Side-chain preferences of a nanobody modelled against a DUF1659 protein

A tyrosine, the only one in the target sequence, sits on a strand beside a helix rich in valine and leucine. Strand and helix form the site considered here on a DUF1659 domain-containing protein from Eubacteriales, and the binder is a 119-residue nanobody. All structures and outcomes below are a model's predictions, and none has been measured in the laboratory.

Target sequence: MAVVSTPNASSIKVKFDHGTDLNGDRVIKTKTYSSIKSGATNDNVMSVVIALSDLQQHTLCGTNRLDNSSLSE

Starting nanobody: QLQLQESGPGLVKPSETLSLTCTVSGGSVSDRGYTWGWIRQPPGKGLEWIGHILQGGGAFYEPSLENRVTISVDTSKNQFSLKLSSVTAADTAVYYCARVALRDRSVHRGQGTLVTVSS

In silico complex, binder last:
Amino acid sequence: MAVVSTPNASSIKVKFDHGTDLNGDRVIKTKTYSSIKSGATNDNVMSVVIALSDLQQHTLCGTNRLDNSSLSE
Amino acid sequence: QLQLQESGPGLVKPSETLSLTCTVSGGSVSDRGYTWGWIRQPPGKGLEWIGHILQGGGAFYEPSLENRVTISVDTSKNQFSLKLSSVTAADTAVYYCARVALRDRSVHRGQGTLVTVSS
Repeated sequence: MAVVSTPNASSIKVKFDHGTDLNGDRVIKTKTYSSIKSGATNDNVMSVVIALSDLQQHTLCGTNRLDNSSLSE
Repeated sequence: QLQLQESGPGLVKPSETLSLTCTVSGGSVSDRGYTWGWIRQPPGKGLEWIGHILQGGGAFYEPSLENRVTISVDTSKNQFSLKLSSVTAADTAVYYCARVALRDRSVHRGQGTLVTVSS
């Protein structure tokens, strides 16, 4: 009996540079974008992430993709 | 020439659903080279990204709005839409529909439509 892997929605974690605080420390904030279709390609995801960063005032400085799968038989 | 035109009610009552339609001309919502979506600008604030549809369906949404927002496409009318449920005064903004080219990331957006949430 073969184990079946079923992809679930993916998550994208995007880091934005919010500049420097009053102490001179760099402020990096992470946003998580959930409910990404598992079939979305990395190119498609990155193009959307870069485009959305251009619509916001904060500079993109990192992107991670987290995939999830359910296993069953 | 590509044109994006927002339409919908300019006044929405709190707790109701904000519903907008973007009509596309000079292009096709089903074109695989583009992704389509919505942004907004609250009064006196910067642009806020709401979400974009992906190739083949589904959408990429702003996390703080994810539970209240749906973006859908009507290919027969060459339109895409925004529904934002359970609105409050914080959702008052100028709403823009937008097209992003996947190849070069260029952005085209409409003129914008003001939606006021007020009782």

Numbering is sequential along each chain and follows no antibody scheme. In the starting complex, the target's Tyr33 meets the binder's framework residues Trp49 and Pro63, as well as Phe60 of CDR2, which also reaches target Ile12, Ile36, Val48 and Val49. Binder Glu62 forms a salt bridge with target Lys31, and binder Glu66 a hydrogen bond with target Ser35, while CDR3 rests against the helix. Each step makes substitutions in the running best, initially this nanobody, and is judged against it.

Step 1. Gly58Pro + Val100Leu + Arg105Pro ranks worse and is not kept. Beforehand, Gly58 in CDR2 grazes target Lys37, while Val100 and Arg105 in CDR3 lie against target Ala51 and Ile50, respectively. The model cannot place the variant with confidence. Proline restricts the backbone and may distort either loop, but no single substitution can be blamed.

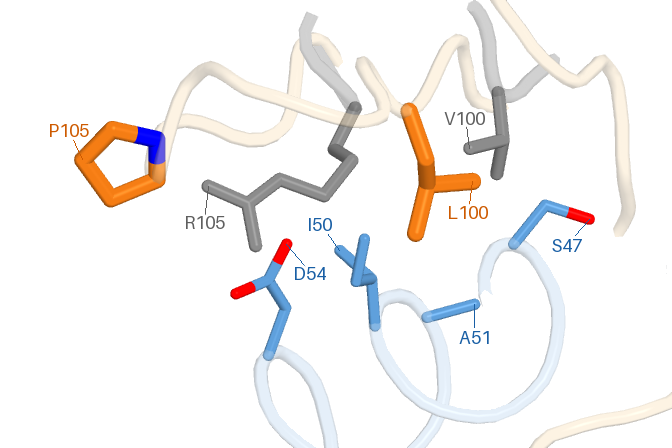
Val100Leu and Arg105Pro near target Ser47, Ile50, Ala51 and Asp54, with old side chains gray, new ones orange and target residues blue. The close-ups each come from a single predicted structure, whose polar contacts are dashed; the text follows the consensus of the predictions, so the two can differ.

Step 2. Val107Leu leaves the ranking about the same, and valine stays. This CDR3 side chain exchanges a marginal contact with target Leu55 for an equally marginal one with Ala51, so the added carbon seems to bury little more surface.

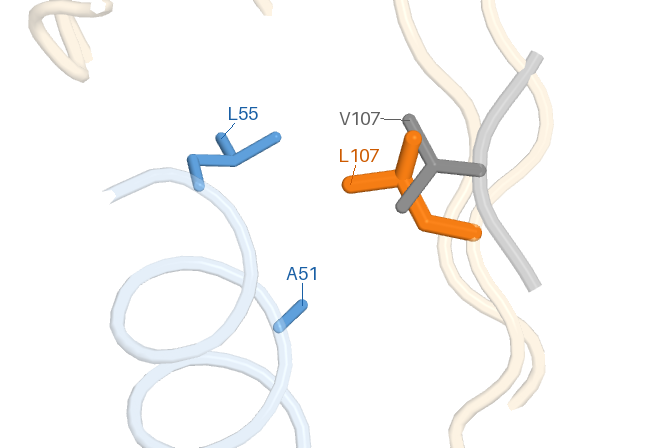
Val107Leu beside target Ala51 and Leu55.

Step 3. With Gly33Ala + Phe60Leu + Ala101Asp, the design is about as likely to bind as before, by the model, and the running best stands. Binder positions 33 (CDR1) and 101 (CDR3) have no consistent partner in either form. Leu60 retains target Tyr33, Ile36 and Val48 but gives up Ile12 and Val49, at no evident net cost in this combination.

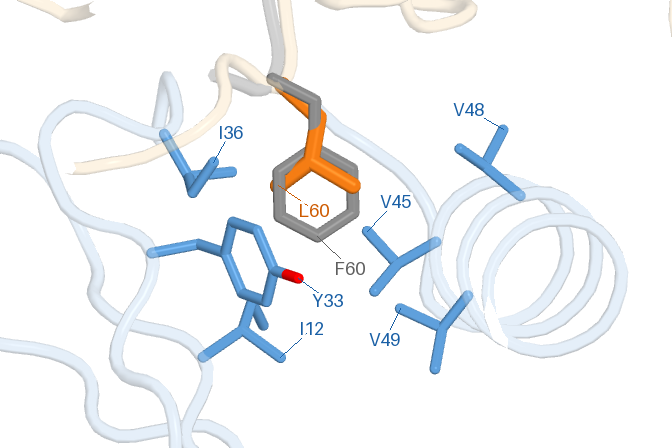
Phe60Leu among target Ile12, Tyr33, Ile36, Val48 and Val49.

Step 4. Gln55Gly + Phe60Leu + Val100Phe ranks worse and is dropped. The substitutions remove the CDR2 side chain lying on target Asn44, shrink the one beside Tyr33 and enlarge the one over Ala51. No reliable complex emerges. Since Leu60 is tolerated in step 3, suspicion falls on the other changes or on the combination.

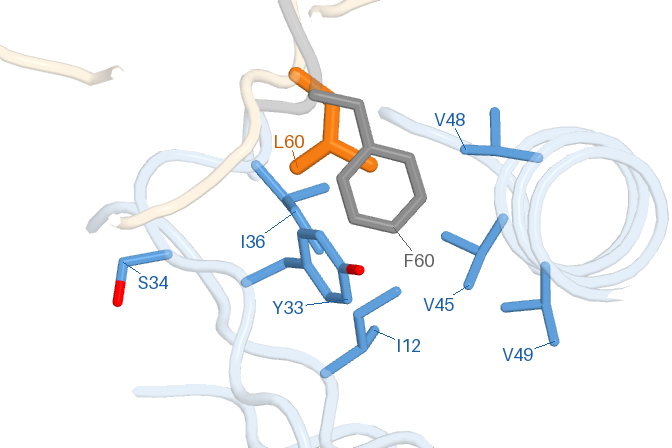
Phe60Leu with target Ile12, Tyr33, Ser34, Ile36 and Val48.

Step 5. Gly57Glu ranks better and becomes the running best. The CDR2 glycine only skirts target Lys37, whereas Glu57 makes a backbone-to-backbone hydrogen bond with it. The glutamate also lies against target Ala40 and Asn44 and hydrogen-bonds to Asn44 and the backbone of Thr41. Nearby, binder Ala59 gains a main-chain hydrogen bond with target Ser35. A carboxylate is a good hydrogen-bond acceptor, and it plausibly helps fasten CDR2 where the target's loop enters the helix.

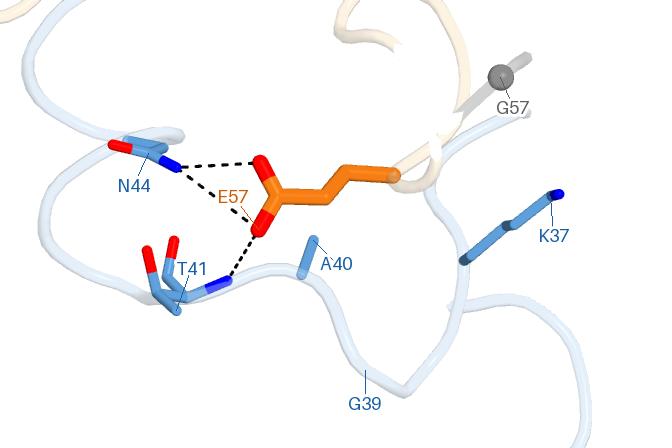
Gly57Glu near target Lys37, Ala40, Thr41 and Asn44, with the old binder superimposed on the new pose.

Step 6. Leu54Ile + Gly58Leu + Tyr61Ser makes binding far less likely, by the model, and is discarded. All lie in CDR2, where Leu54 rests on target Asn44 and Val48, Gly58 skims the target loop from Ser35 to Lys37, and Tyr61 brushes target Tyr33 and Ser35. The variant's placement is uncertain. Altered branching, added bulk or the lost ring could each unsettle CDR2.

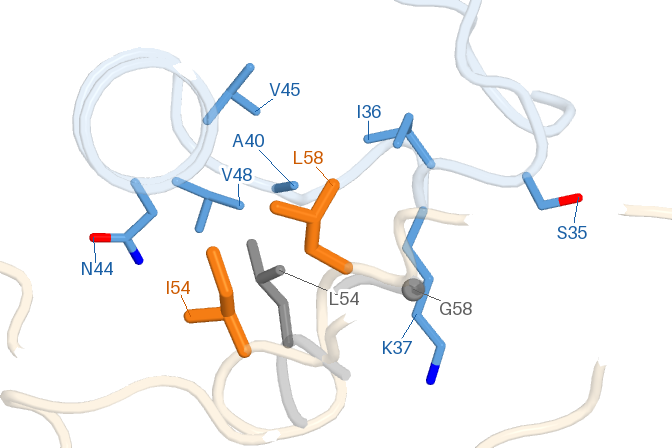
Gly58Leu and Leu54Ile near target Ser35, Ile36, Lys37, Asn44 and Val48.

Step 7. Glu57Met + Ala59Phe + Phe60Tyr ranks far worse, leaving the running best in place. The model finds no dependable arrangement, so any explanation rests on the old contacts. Methionine cannot reproduce the side-chain hydrogen bonds of Glu57, phenylalanine adds bulk where Ala59 pairs with target Ser35, and tyrosine brings a hydroxyl into the largely nonpolar surroundings of Phe60. Any of these may contribute.

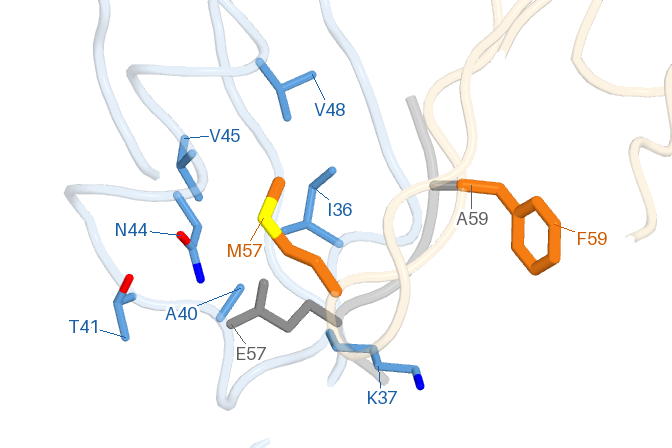
Glu57Met and Ala59Phe near target Ile36, Lys37, Ala40, Thr41 and Asn44.

Step 8. Val100Ile + Val107His is more likely to bind, by the model, and both substitutions are carried forward. Ile100 keeps the contact with target Ala51, while His107 settles against target Ala51 and Leu55, where valine hardly reached the helix. Fuller coverage of this nonpolar stretch by CDR3 is a reasonable explanation, though the contributions cannot be separated.

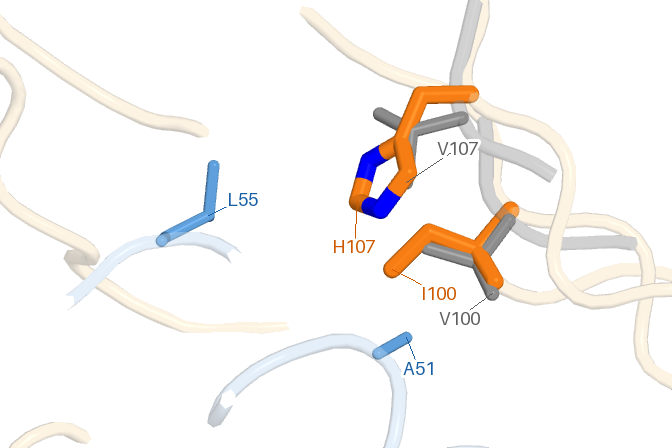
Val107His and Val100Ile beside target Ala51 and Leu55.

Step 9. Thr35Leu ranks far worse and is set aside. In CDR1, threonine scarcely meets target Val48, whereas leucine engages both Val48 and Leu52. Binder Leu102 also gains target Val48, and binder Arg105 a salt bridge with target Asp54. However, binder Phe60 picks up target Leu52 while losing Ile12, Val45 and Val49. The leucine may push the neighbouring ring from its seat, at a cost the new contacts do not repay.

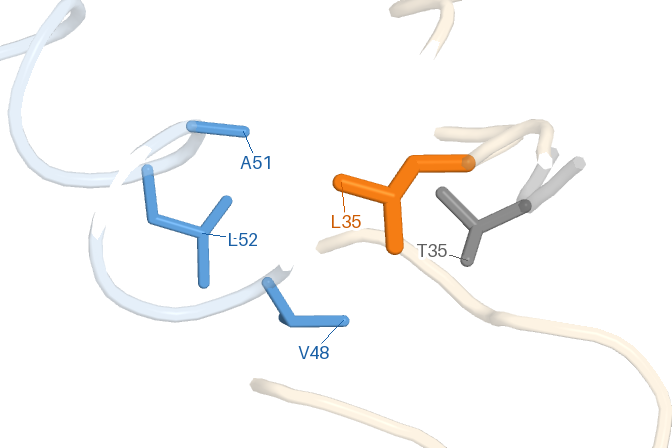
Thr35Leu with target Val48, Ala51 and Leu52.

Step 10. Thr35Leu + Gln55Gly + Phe60Met ranks better and takes over as the running best. Leu35 now lies on target Asn44, which Gly55 lightly touches; the glutamine it replaces no longer had a steady partner. Met60 holds target Ile12, Tyr33, Ile36 and Val48, releasing Val45 and Val49. Binder Leu47, His52 and Leu54 gain target Leu55, Val48 and Ile36, respectively, although Glu57 loses its hold on target Lys37, Ala40 and Thr41. Leu35 alone ranks far worse, so its effect depends on its companions. Flexible methionine, small glycine or both may let the interface resettle around it.

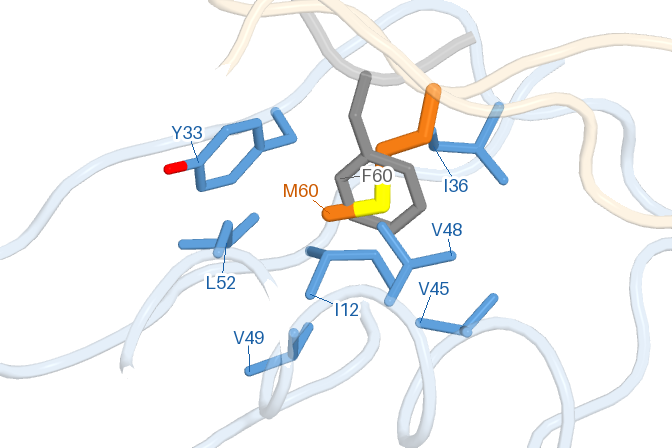
Phe60Met among target Ile12, Tyr33, Ile36, Val45, Val48, Val49 and Leu52.

Step 11. For Leu35Tyr + Leu54Tyr + Gly55Phe the ranking is far worse, and nothing is retained. In the running best these residues gather around target Asn44, with Leu54 making a backbone hydrogen bond to it and nestling among target Ile36, Ala40, Val45 and Val48. The variant cannot be positioned reliably, probably because the aromatic rings together overfill this corner.

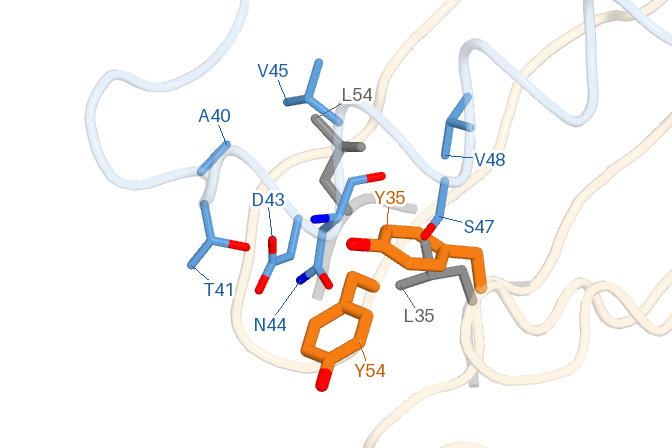
Leu54Tyr and Leu35Tyr, superimposed on the earlier pose, near target Ala40, Asn44, Val45, Ser47 and Val48.

Step 12. By the model, Gly55Val + Met60Trp + Ile100Phe is far less likely to bind, and it is not adopted. Val55 loses glycine's faint contact with target Asn44. Trp60 keeps methionine's partners and adds target Val45, while Phe100 keeps target Ala51 but trades Ser47 and Val48 for Asp54. Despite some gains elsewhere, framework Leu47 and Trp49 lose target Leu55 and Val48, respectively, suggesting that the larger side chains hold part of the binder off the helix.

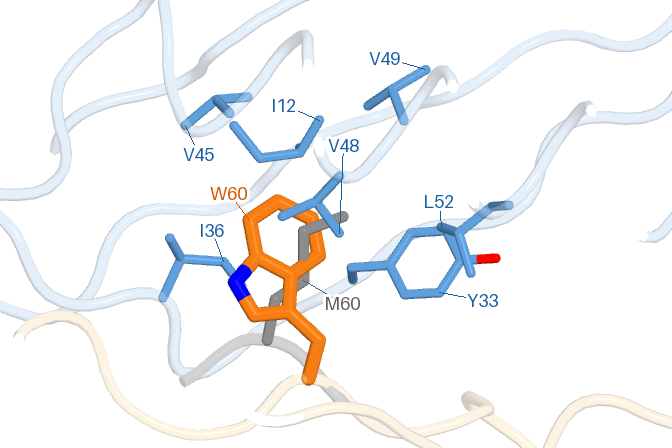
Met60Trp among target Ile12, Tyr33, Ile36, Val45 and Val48.

Step 13. Leu54Phe + Gly58Val ranks far worse, so the running best is unchanged. Phe54 touches target Asn44 and Val48 but lacks leucine's contacts with Ile36, Ala40 and Val45, and its backbone hydrogen bond. Val58 also meets target Asn44 and Val48, whereas glycine lay near Lys37. The binder shifts on the target, as might be expected if the enlarged CDR2 no longer fits its former seat.

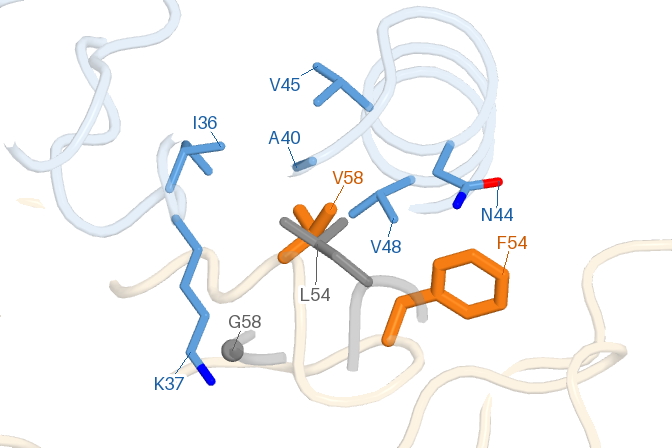
Leu54Phe and Gly58Val near target Ile36, Lys37, Ala40, Asn44, Val45 and Val48.

Step 14. Gly33Ala + Leu35Ser + Gly55Gln ranks worse and goes no further. Ser35 gives up target Asn44 for a glancing contact with Val48, and neither Ala33 nor Gln55 engages the target steadily. Binder Glu57 recovers target Lys37 and Ala40, but His52 loses target Val48 and Leu54 loses target Ile36 and Ala40. This partly reverses step 10 and suggests that the nonpolar packing is worth more here than the recovered contacts.

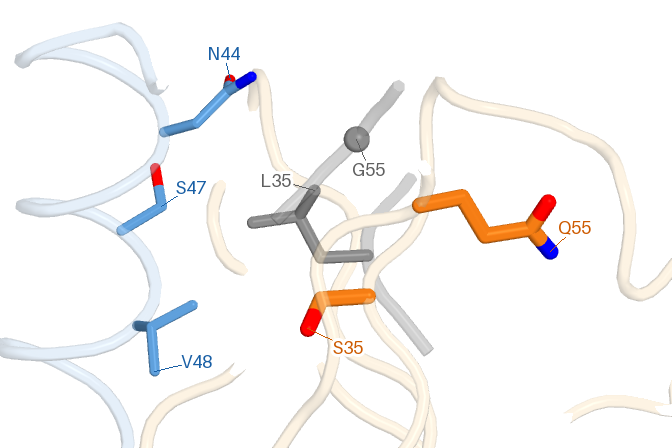
Leu35Ser and Gly55Gln beside target Asn44, Ser47 and Val48.

Step 15. Met60Leu alone makes the design far less likely to bind, by the model, and methionine stays. Leucine keeps target Tyr33, Ile36 and Val48 but falls short of Ile12. The same loss carries no net penalty in step 3, so it is an incomplete explanation. The resettled interface may depend more on methionine's long, unbranched shape.

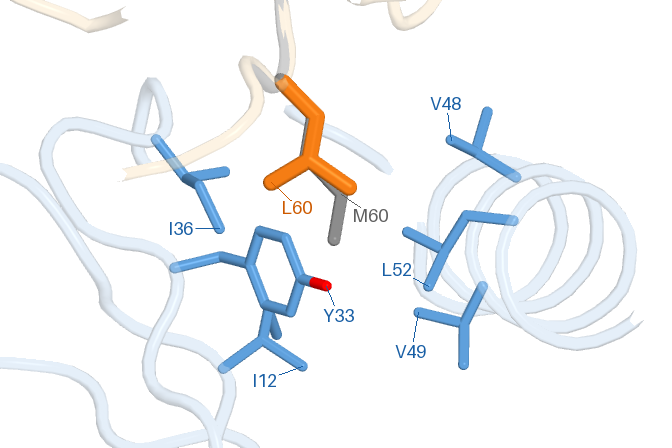
Met60Leu among target Ile12, Tyr33, Ile36 and Val48.

Step 16. His52Val + Ile100Phe ranks far worse and is discarded. In CDR2, Val52 preserves histidine's contact with target Val48. Phe100 retains target Ala51 but loses Ser47 and Val48, as in step 12, and binder Leu54 slips off target Val45. A rigid ring may follow the helix less closely than isoleucine does, although the loss of His52 could also matter.

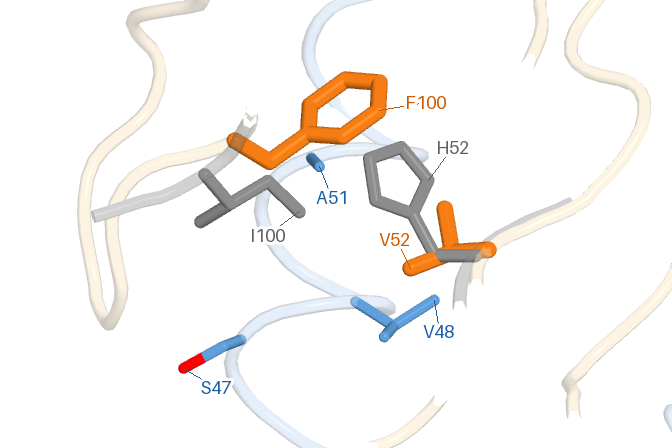
Ile100Phe and His52Val beside target Ser47, Val48 and Ala51.

Step 17. With Met60Phe + His107Ile, the design ranks far worse, and neither substitution is kept. Phe60 meets target Tyr33, Ile36 and Val48 but misses Ile12, and Ile107 merely brushes target Leu55 where histidine rested on Ala51. Both positions seem to fit more loosely, and either could account for the decline.

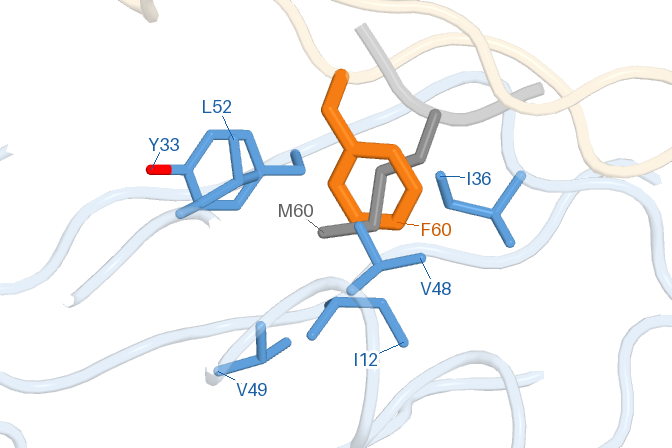
Met60Phe among target Ile12, Tyr33, Ile36 and Val48.

Step 18. Ala59Glu ranks about level with the running best, which is retained. Either CDR2 residue makes only light contact with target Ser35 and Ile36. Binder Glu57 gains target Gly39 and Ala40, while Leu54 loses target Ile36 and its hydrogen bond to Asn44, and Met60 loses target Ile12. These changes may offset one another, and again the Ile12 contact alone does not decide the ranking.

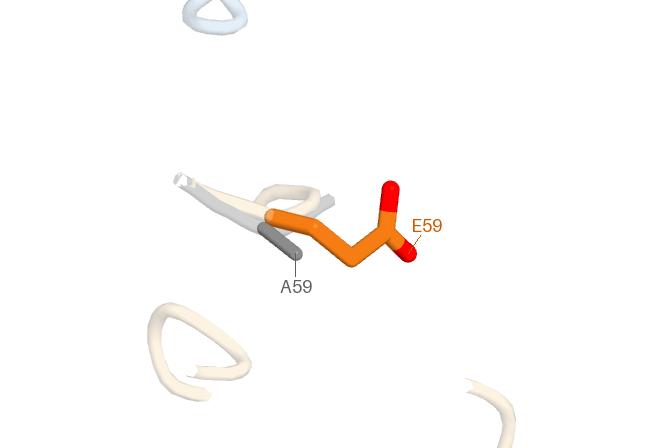
Ala59Glu, with no target residue near enough to be drawn.

Step 19. Arg32Ser makes no appreciable difference to the ranking, and arginine remains. Neither side chain at this CDR1 position contacts the target consistently, which probably explains why losing the charge matters so little.

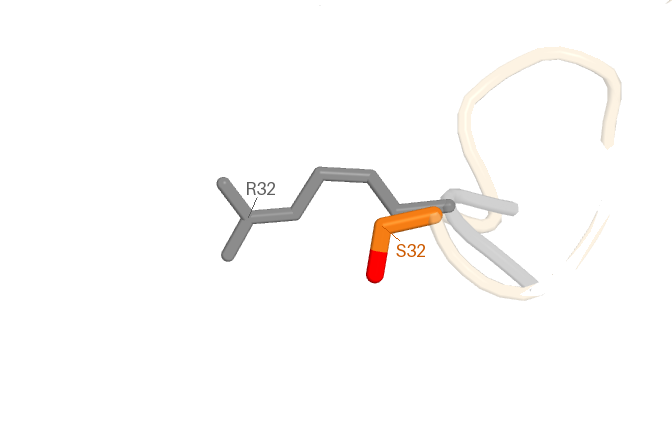
Arg32Ser, with no target residue within drawing range.

The overall best is the design from step 10, which carries Thr35Leu + Gln55Gly + Gly57Glu + Phe60Met + Val100Ile + Val107His. It ranks far better than the starting nanobody, and its interface is predicted with confidence.

Final nanobody: QLQLQESGPGLVKPSETLSLTCTVSGGSVSDRGYLWGWIRQPPGKGLEWIGHILGGEGAMYEPSLENRVTISVDTSKNQFSLKLSSVTAADTAVYYCARIALRDRSHHRGQGTLVTVSS

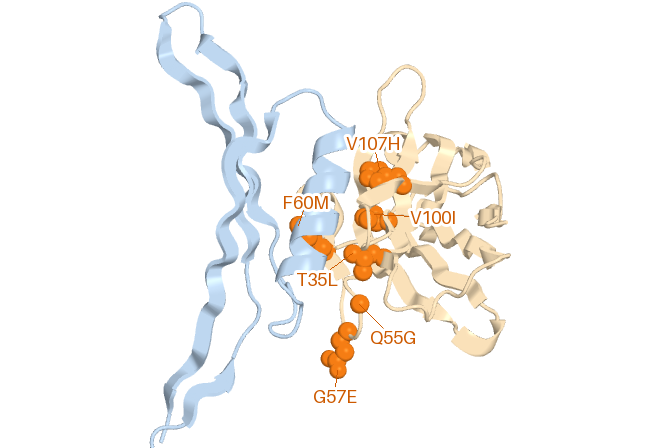
The whole final complex, with the target pale blue, the binder pale orange and side chains that differ from the start as orange spheres.

The predictions favor a closely fitted, mostly nonpolar surface across the target's Tyr33, Ile36 and helix. At its centre they favor methionine at binder position 60 and leucine at 54, with His52 on target Val48. Binder Leu35 is favored in company with Gly55 and Met60, and strongly disfavored when introduced alone. In CDR3, Ile100 and His107 are favored as a pair over target Ala51. Framework Ile39, Leu47 and Trp49 cover target Leu55, and binder Glu62 and Glu66 supply polar links to target Lys31 and Ser35, though no step tests these positions. Glutamate at binder position 57 is favored over glycine, even though several of its initial contacts later disappear.

The predictions generally disfavor extra bulk in this closely packed interface. Designs with aromatic residues at binder positions 54 or 100, tyrosine or tryptophan at 60, or a replacement for Gly58 all rank worse, although each carries other substitutions too. Once the interface has settled around Met60, even leucine is a change to avoid there. Side chains that fit alongside their neighbours appear to do more for predicted binding than those that simply add contacts.